The target was the pyrimidine/purine nucleoside phosphorylase of Nocardia farcinica. Its binding site spanned several β-strands and adjoining loops, and the binder was an antibody Fv.

Target sequence: MSKFENVSVAKKANVYFDGACVSHSIEFPDGTAKSVGVILPATLTFGTTAPEVMELVEGHCRVTLPGADAPVTFRGGESFEVPADSEFTIEVLETVHYVCHYG

Starting design: VH: EVQLVQSGAEVKKPGASVKVSCKASGYPFTSYFIHWVRQAPGQGLEWIGGIFPKDGDTYYRRKFQGRVTMTADTSTSTVYMELSSLRSEDTAVYYCARESPGGGPYPGAFPYWGQGTLVTVSS VL: DVQVTQSPSSLSASVGDRVTITCRSSQSALMPEGYDALSWYLHKPGKAPQLLIYDASELESGVPDRFSGSGSGTDFTLTISSLQPEDFATYYCLQFRIGTRTFGQGTKVEIK

In silico complex, binder last:
């Protein structure tokens, strides 16, 4: 069972898209910020300010990245990168459990 | 703790360039944008631009495009802002600030700031 | 270009007063996720700006709860429920958009 140890967890969840995406922000002792969350089956568009790496722990989705002609399928154990000041669309087919790595 | 420590005050002539440094500590330097913001006397805060140190990508306010250059030195965890062709209107206090990443507890905000560097441009 | 306008440009108030400052943008700050990329700062001469509110309404850690933020889209409000002596300062909103960050022109809160 993979886990993060020795992190501060923000008690208030981030609730997006009327509950279709819920996450908690976490902070490591060295100042690293990440979020861990769940995306329910839906088609959602996310905006980015910093570059992100979306690590999928579990689930099944199709992602349309900036500039892409077609969506790409991702499953648990895979990841994708999103540029800063950009956006991406995710079609979740089976509930996604993710870690968002900033930077 | 996150710290941003800036270089000391500068006095410059019109037409010269200035290079201000911002040394970061207490966090993973390459993973966060550093932005520059200035305040001229009697004026409000003005965003100049930002840099992502991991890959050196920069975003400049259009007003400064062509006169500003931001660079990062990952070996010293230091960002630099160079402003060229200085005018008297460039007299200001220059701040560096660290952006919170998106989706974190401070998305789209500047929670950490340097102490400021006064740049005076006079003939 | 994004235009961000604060109102009023200045105000005079007494300790204990309720103060309201507005921020209006020519373009929506609403992110696709449903939060607003709009933050509020306090700035005193000789000091670095201080983050008060992020995501339009979220209170920064260590900031007193007399500060609150509200609004969405293009219209936002910072409220100080009971002004304290340390709150006399200039206040700024900041909007994030793709490729740009735009400050409002500032609101100076002075002792009456």

Binder residues are marked heavy or light, and all others belong to the target. Numbering is sequential along each chain. All structures and effects on binding were computed, and none was tested experimentally.

Initially, CDR-H1 lay against Asp30 to Thr32, CDR-H3 reached Thr49 and Tyr102, and CDR-L1 covered Tyr16, Phe17 and Thr45 to Gly47. Salt bridges joined light Glu58 to Lys12 and light Arg101 to Asp85. Each round mutated the best design so far, called the template.

## Round 1: light Phe96

The variant with tyrosine in place of light Phe96 was predicted to associate far less readily than the template. This CDR-L3 phenylalanine had rested against Thr49, and the variant could not be placed reliably on the target. The added hydroxyl may have lacked room or a hydrogen-bond partner.

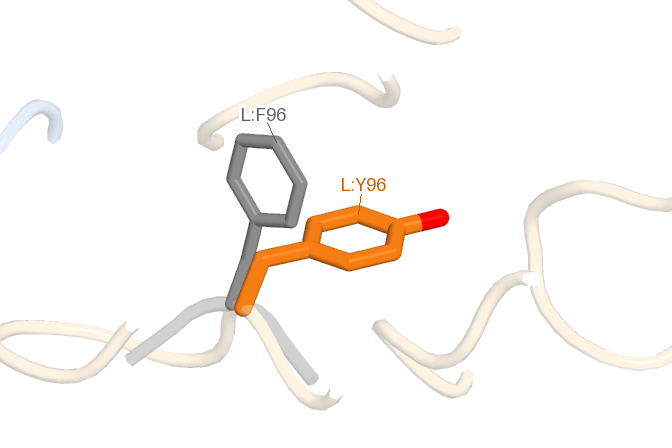
Tyrosine (orange) in place of light Phe96 (gray), with the old binder overlaid on the new pose and no target residue (otherwise blue) near enough to draw. Only one of the repeated predictions is pictured each time, with dashes for its possible hydrogen bonds; the description keeps to bonds found in a majority of the models.

## Round 2: light Pro32

Phenylalanine in place of light Pro32 seemed inconsequential for predicted binding. The ring kept this CDR-L1 position's contacts with Thr45 and Gly47 and added Phe17 and Phe46. However, light Met31 lost Gly47 and light Glu33 lost Tyr16 and Phe46, suggesting that packing was merely redistributed within the loop.

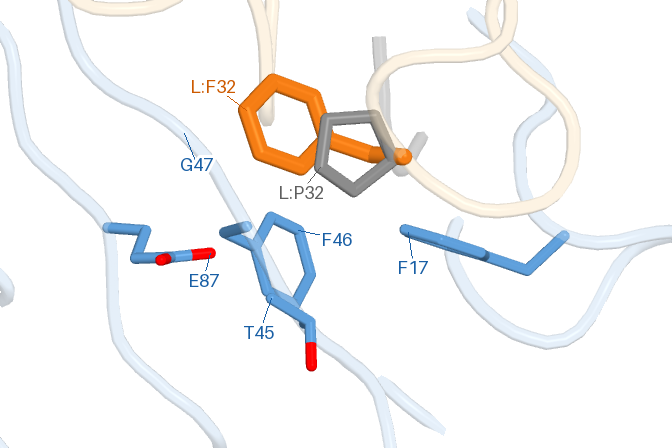
Phenylalanine in place of light Pro32, with target Phe17, Thr45, Phe46 and Gly47.

## Round 3: light Asp36

When tyrosine was put in place of light Asp36, predicted affinity fell sharply. The CDR-L1 aspartate had no stable target contact, and the variant gave no dependable pose, so contacts did not explain the loss. A bulky ring may have disturbed the binder's own loops.

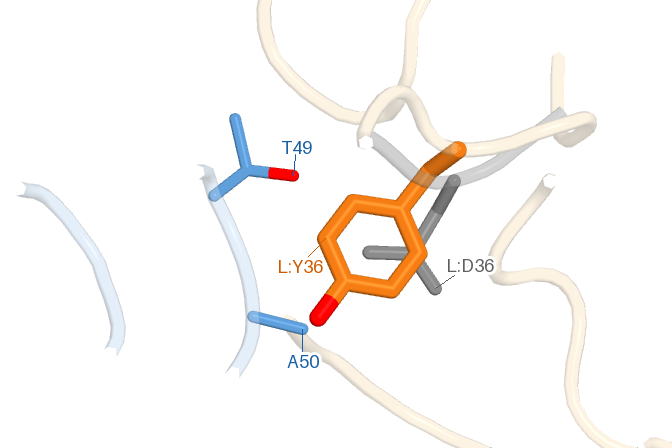
Tyrosine in place of light Asp36, with target Thr49 and Ala50 and the old binder overlaid on the new pose.

## Round 4: light Glu33

With tryptophan in place of light Glu33, the binder was expected to associate less readily than the template. The CDR-L1 glutamate had lain against Tyr16, Phe17 and Phe46 and formed hydrogen bonds to the backbones of Phe17 and Gly47. The variant's pose was uncertain, perhaps because the indole was too large for this aromatic patch.

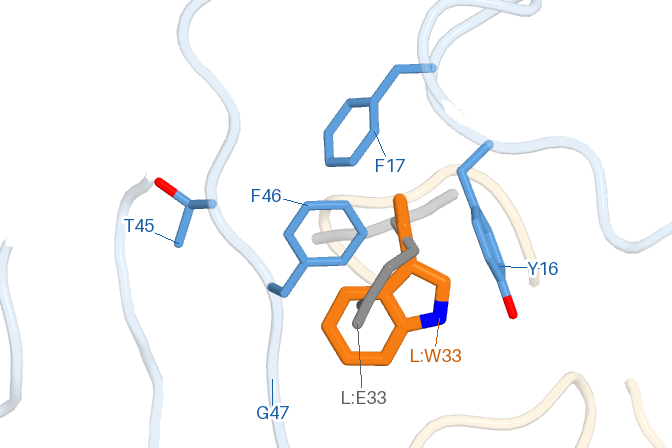
Tryptophan in place of light Glu33, with target Tyr16, Phe17, Phe46 and Gly47.

## Round 5: heavy Tyr59

Valine in place of heavy Tyr59 appeared neutral for modeled binding. The CDR-H2 tyrosine had only grazed Ala84 and Asp85, and valine still brushed Asp85. Elsewhere, heavy Lys54 gained contact with target Gly103, while light Met31 lost Gly47. The peripheral ring probably contributed little.

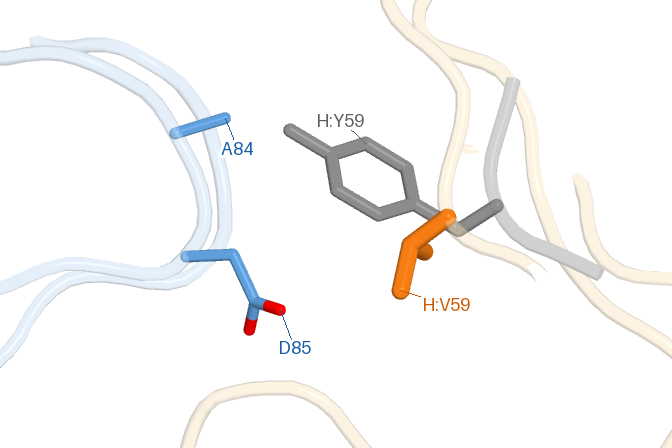
Valine in place of heavy Tyr59, with target Ala84 and Asp85.

## Round 6: heavy Gly104

When asparagine was put in place of heavy Gly104, computed affinity held. The CDR-H3 glycine had scarcely reached Tyr102, whereas asparagine met Phe46 and made backbone hydrogen bonds to Gly47, Glu52 and Tyr102. Heavy Phe33 lost Ala50 and light Met31 lost Gly47, which may have offset these gains.

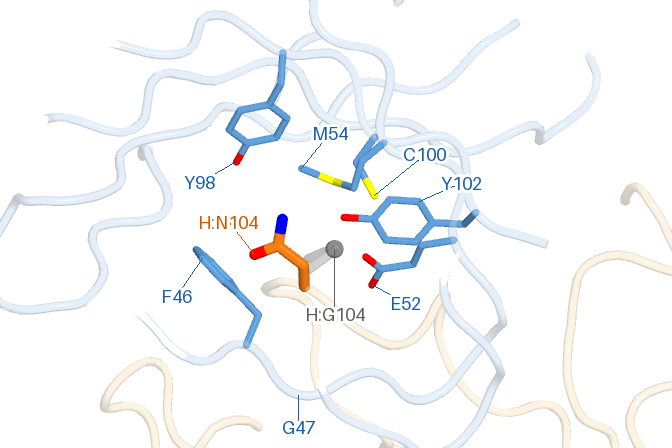
Asparagine in place of heavy Gly104, with target Phe46, Gly47, Glu52 and Tyr102 and the old binder overlaid on the new pose.

## Round 7: heavy Pro28

The variant with histidine in place of heavy Pro28 was predicted to associate much less readily than the template. The proline had fitted against Asp30, Gly31 and Thr32, and no reliable complex emerged with histidine. Proline's compact, rigid ring may have shaped CDR-H1 to this stretch.

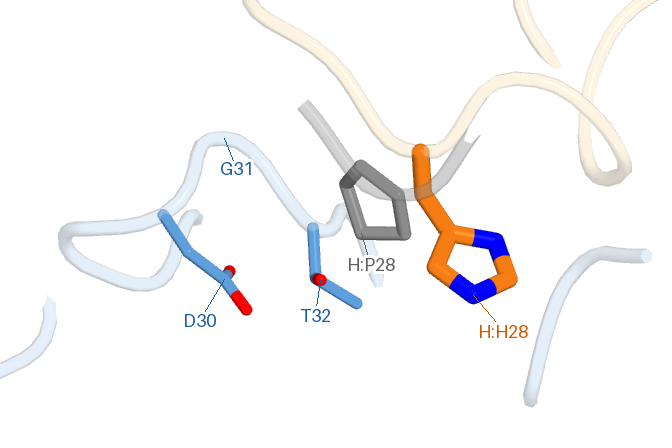
Histidine in place of heavy Pro28, with target Asp30, Gly31 and Thr32.

## Round 8: light Glu33

Glutamine in place of light Glu33 seemed favorable to predicted binding and was carried forward. It retained the contacts with Tyr16, Phe17 and Phe46 and the hydrogen bond to Gly47, though not the backbone bond to Phe17. Heavy Gly103 gained a backbone hydrogen bond to Tyr16. A neutral amide is probably easier to bury among aromatic rings than a carboxylate and, unlike tryptophan, preserves the original shape.

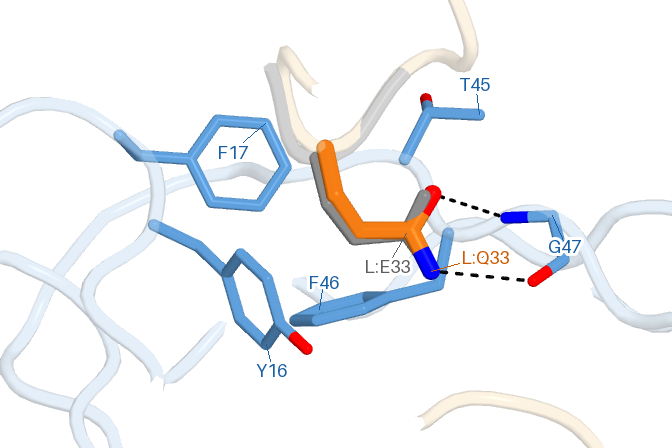
Glutamine in place of light Glu33, with target Tyr16, Phe17, Phe46 and Gly47.

## Round 9: heavy Tyr32

When threonine was put in place of heavy Tyr32, predicted affinity was essentially unchanged. The shorter CDR-H1 side chain lost the hydrogen bond to the Gly31 backbone and made no lasting contact. New contacts, from heavy Ser31 to target Gly103 and from heavy Glu99 to Thr49, may have compensated.

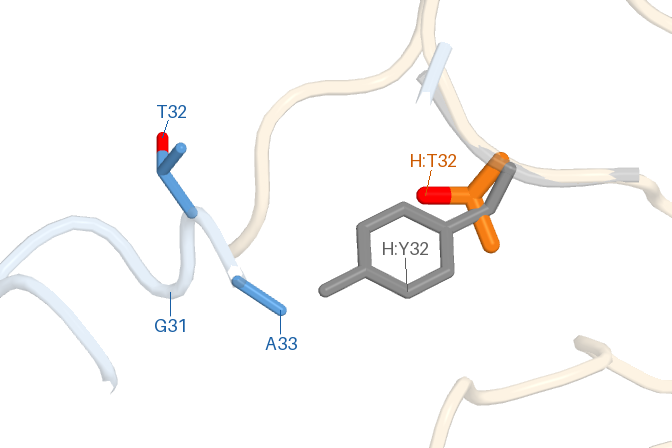
Threonine in place of heavy Tyr32, with target Gly31, Thr32 and Ala33.

## Round 10: heavy Gly103

With methionine in place of heavy Gly103, the binder was expected to associate about as readily as the template. This CDR-H3 residue now lay against Phe46 and Glu52, and its backbone bonded to Tyr102 instead of Tyr16. Light Phe96 lost Thr49, heavy Phe33 lost Ala50 and heavy Pro101 lost Ala33, possibly canceling any benefit.

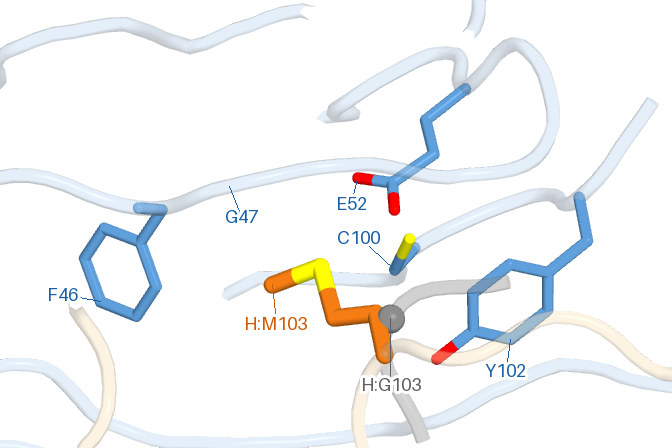
Methionine in place of heavy Gly103, with target Phe46, Glu52 and Tyr102.

## Round 11: heavy Ser100 and Pro107, light Ala56

Alanine in place of heavy Ser100, isoleucine in place of heavy Pro107 and glycine in place of light Ala56 together appeared favorable to modeled binding, and all entered the template. In CDR-H3, isoleucine packed against Thr49, which proline had only skimmed, and alanine gained a slight contact with it. The CDR-L2 position had no stable contact before or after.

Heavy Phe33 and heavy Glu99 also closed on Thr49, while light Pro32 lost Phe46 and Gly47. Tighter enclosure of Thr49 was a plausible cause, but no single mutation could be credited.

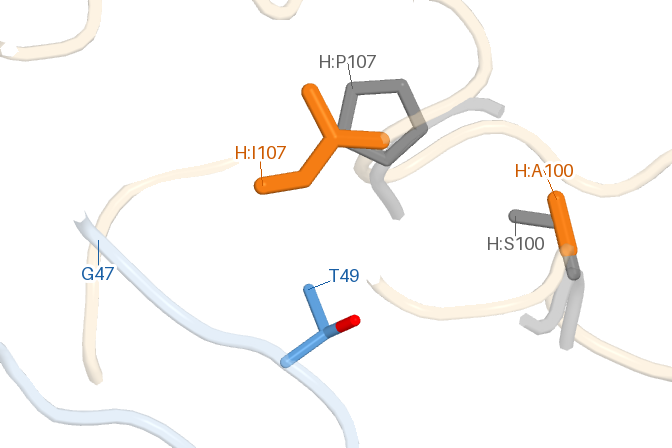
Isoleucine in place of heavy Pro107 and alanine in place of heavy Ser100, with target Gly47 and Thr49.

## Round 12: heavy Asp57, light Pro32 and Phe96

When glycine was put in place of heavy Asp57, and tyrosine in place of both light Pro32 and light Phe96, computed affinity dropped steeply. The CDR-H2 aspartate had made no steady contact, whereas the proline had met Thr45 and the phenylalanine Thr49. No trustworthy pose was obtained. Tyrosine at light position 96 was the likeliest cause, given round 1, although the others may have contributed.

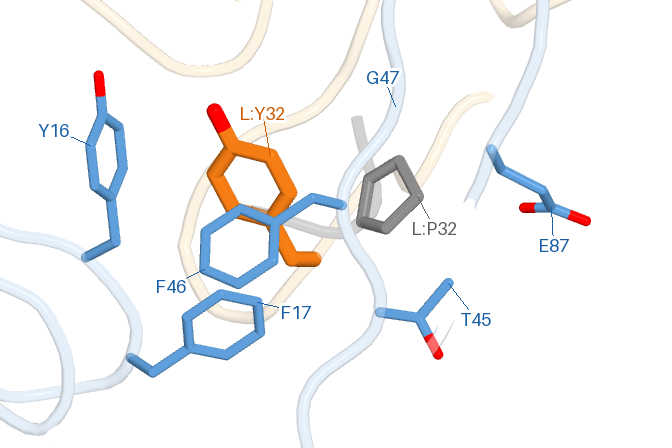
Tyrosine in place of light Pro32, with target Tyr16, Phe17, Thr45 and Glu87.

## Round 13: heavy Ala100, Gly103 and Ile107

The variant with serine in place of heavy Ala100, leucine in place of heavy Gly103 and glutamine in place of heavy Ile107 was predicted to associate far less readily than the template. Where glycine had grazed Tyr102, leucine lay against Ser25, Ile26 and Glu27, suggesting that CDR-H3 had shifted. Heavy positions 33, 99, 100 and 107 all lost contact with Thr49, although heavy Pro105 gained a backbone bond to it. The lost packing may explain the decline, but the mutations' effects could not be separated.

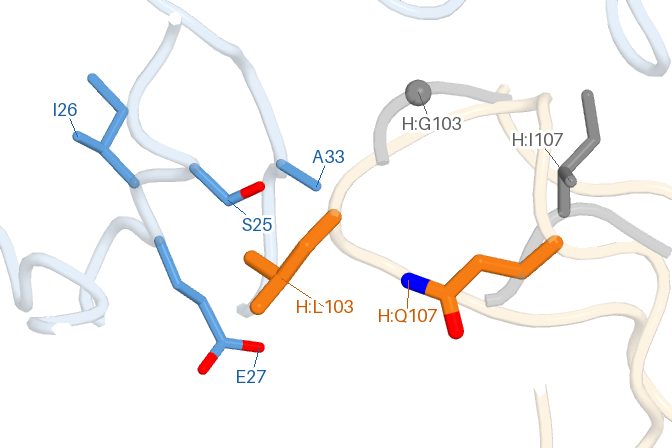
Leucine in place of heavy Gly103 and glutamine in place of heavy Ile107, with target Ser25, Ile26, Glu27 and Ala33 and the old binder overlaid on the new pose.

## Round 14: light Pro32

On its own, tyrosine in place of light Pro32 seemed unfavorable to predicted binding. It kept the Thr45 contact and added packing and a hydrogen bond with Glu87. However, light Tyr35 lost its hydrogen bond to Asn14, heavy Phe52 lost Ala50 and heavy Tyr59 lost Asp85. Since phenylalanine had been tolerated in an earlier template, the hydroxyl may have drawn the loop into a poorer position.

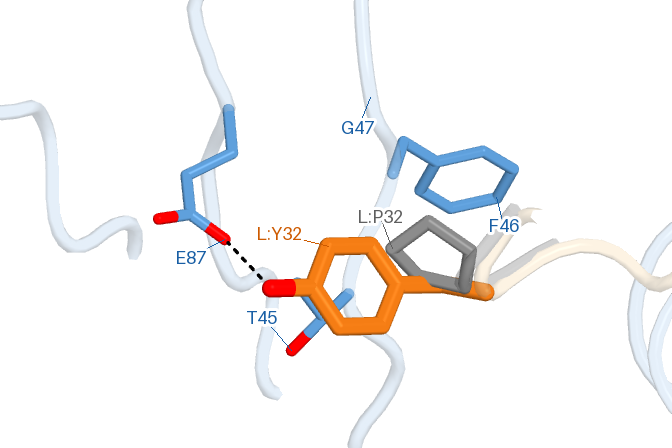
Tyrosine in place of light Pro32, with target Thr45, Phe46, Gly47 and Glu87.

## Round 15: heavy Ser31

When tyrosine was put in place of heavy Ser31, modeled affinity held. Serine had made glancing contact with target Tyr102 and Gly103, whereas the ring settled against target Thr32 and Gly103. Nearby in CDR-H1, heavy Pro28 lost Asp30, so one contact was apparently traded for another.

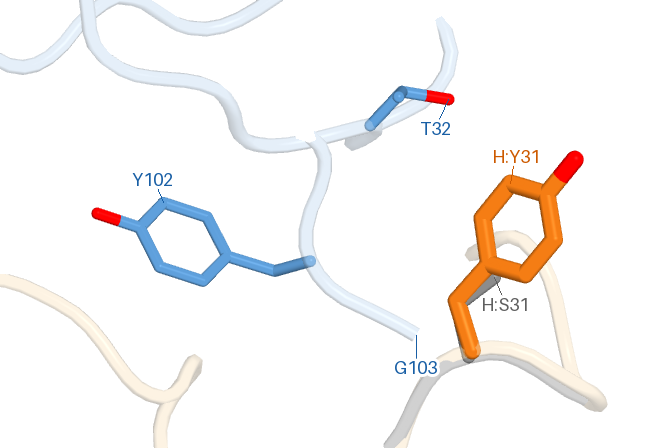
Tyrosine in place of heavy Ser31, with target Thr32, Tyr102 and Gly103.

## Round 16: heavy Gly103

With glutamate in place of heavy Gly103, the binder was predicted to associate more readily, and it became the template. Glycine had only brushed Tyr102, whereas glutamate packed against Tyr16 and Phe46. The heavy Ala100 backbone gained a hydrogen bond to Thr49, and light Tyr35 gained one to the Val15 backbone.

These gains apparently outweighed some lost packing and the nearby like charge of Glu52. Methionine had also reached Phe46 in an earlier template without benefit, so filling the space was probably not the whole explanation.

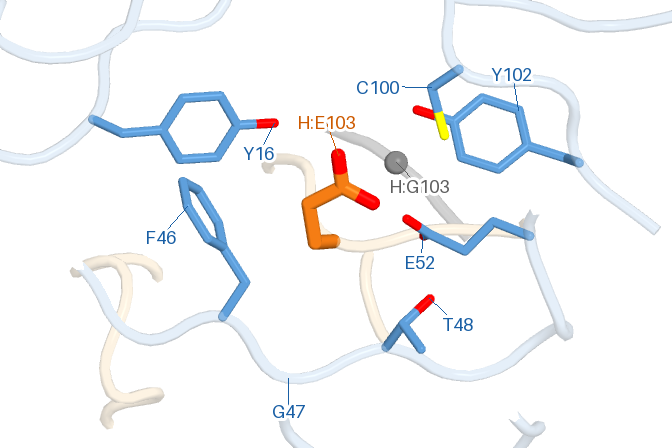
Glutamate in place of heavy Gly103, with target Tyr16, Phe46, Glu52 and Tyr102.

## Round 17: heavy Pro28

Lysine in place of heavy Pro28 was probably unfavorable to computed binding. It kept the Thr32 contact and formed a backbone hydrogen bond with Asp30, but gave up proline's packing against Asp30 and Gly31. Heavy Glu103 also lost Phe46. As with histidine, a larger polar residue seemed a poor substitute for the compact ring.

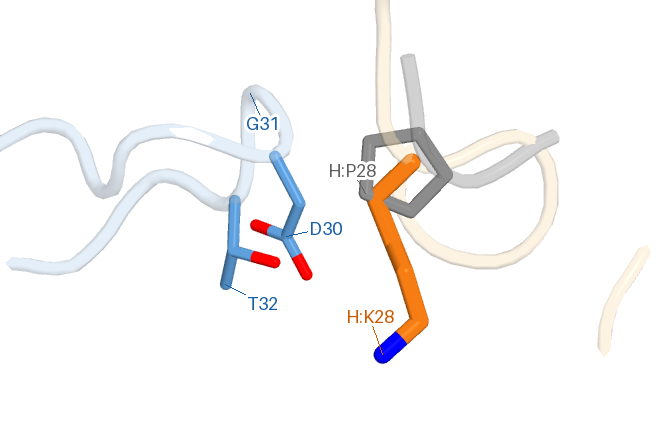
Lysine in place of heavy Pro28, with target Asp30, Gly31 and Thr32.

## Final design

The best design came from round 16 and was predicted to bind far better than the start. It carried light Gln33, light Gly56, heavy Ala100, heavy Glu103 and heavy Ile107, and its interface was modeled with confidence.

Final sequence: VH: EVQLVQSGAEVKKPGASVKVSCKASGYPFTSYFIHWVRQAPGQGLEWIGGIFPKDGDTYYRRKFQGRVTMTADTSTSTVYMELSSLRSEDTAVYYCAREAPGEGPYIGAFPYWGQGTLVTVSS VL: DVQVTQSPSSLSASVGDRVTITCRSSQSALMPQGYDALSWYLHKPGKAPQLLIYDGSELESGVPDRFSGSGSGTDFTLTISSLQPEDFATYYCLQFRIGTRTFGQGTKVEIK

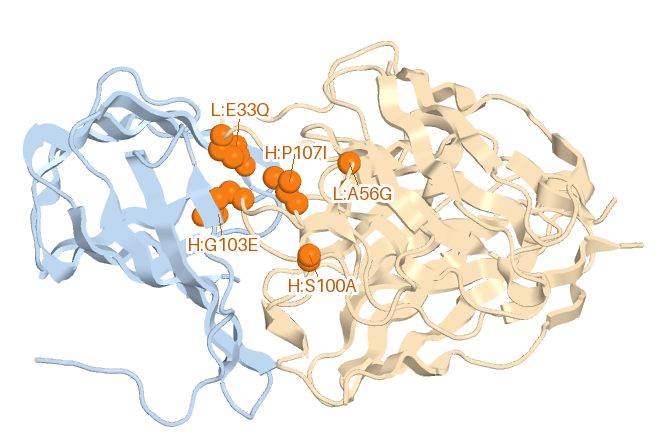
The final complex, with the target pale blue, the binder pale orange and the side chains that differ from the start as orange spheres.

## What the target wants from a binder

The predictions favored close, largely nonpolar packing around Thr49, supplied by light Phe96, heavy Phe33 and heavy Glu99, with backbone hydrogen bonds from heavy Ala100 and heavy Gly102. Heavy Ile107 was favored only as part of a combination, and its Thr49 contact was not evident in the final model. At the aromatic patch of Tyr16, Phe17 and Phe46, they favored slender side chains with polar tips: glutamine at light 33 and glutamate at heavy 103. Proline was preferred at heavy 28, against Asp30 to Thr32. The salt bridges from light Glu58 to Lys12 and light Arg101 to Asp85 were present in both the starting and final models but were never varied.

The predictions argued against tyrosine at light 32, 36 or 96, tryptophan at light 33, histidine and probably lysine at heavy 28, and CDR-H3 changes that stripped packing from Thr49. Extra contacts from a larger side chain often brought no predicted gain when neighboring residues lost theirs.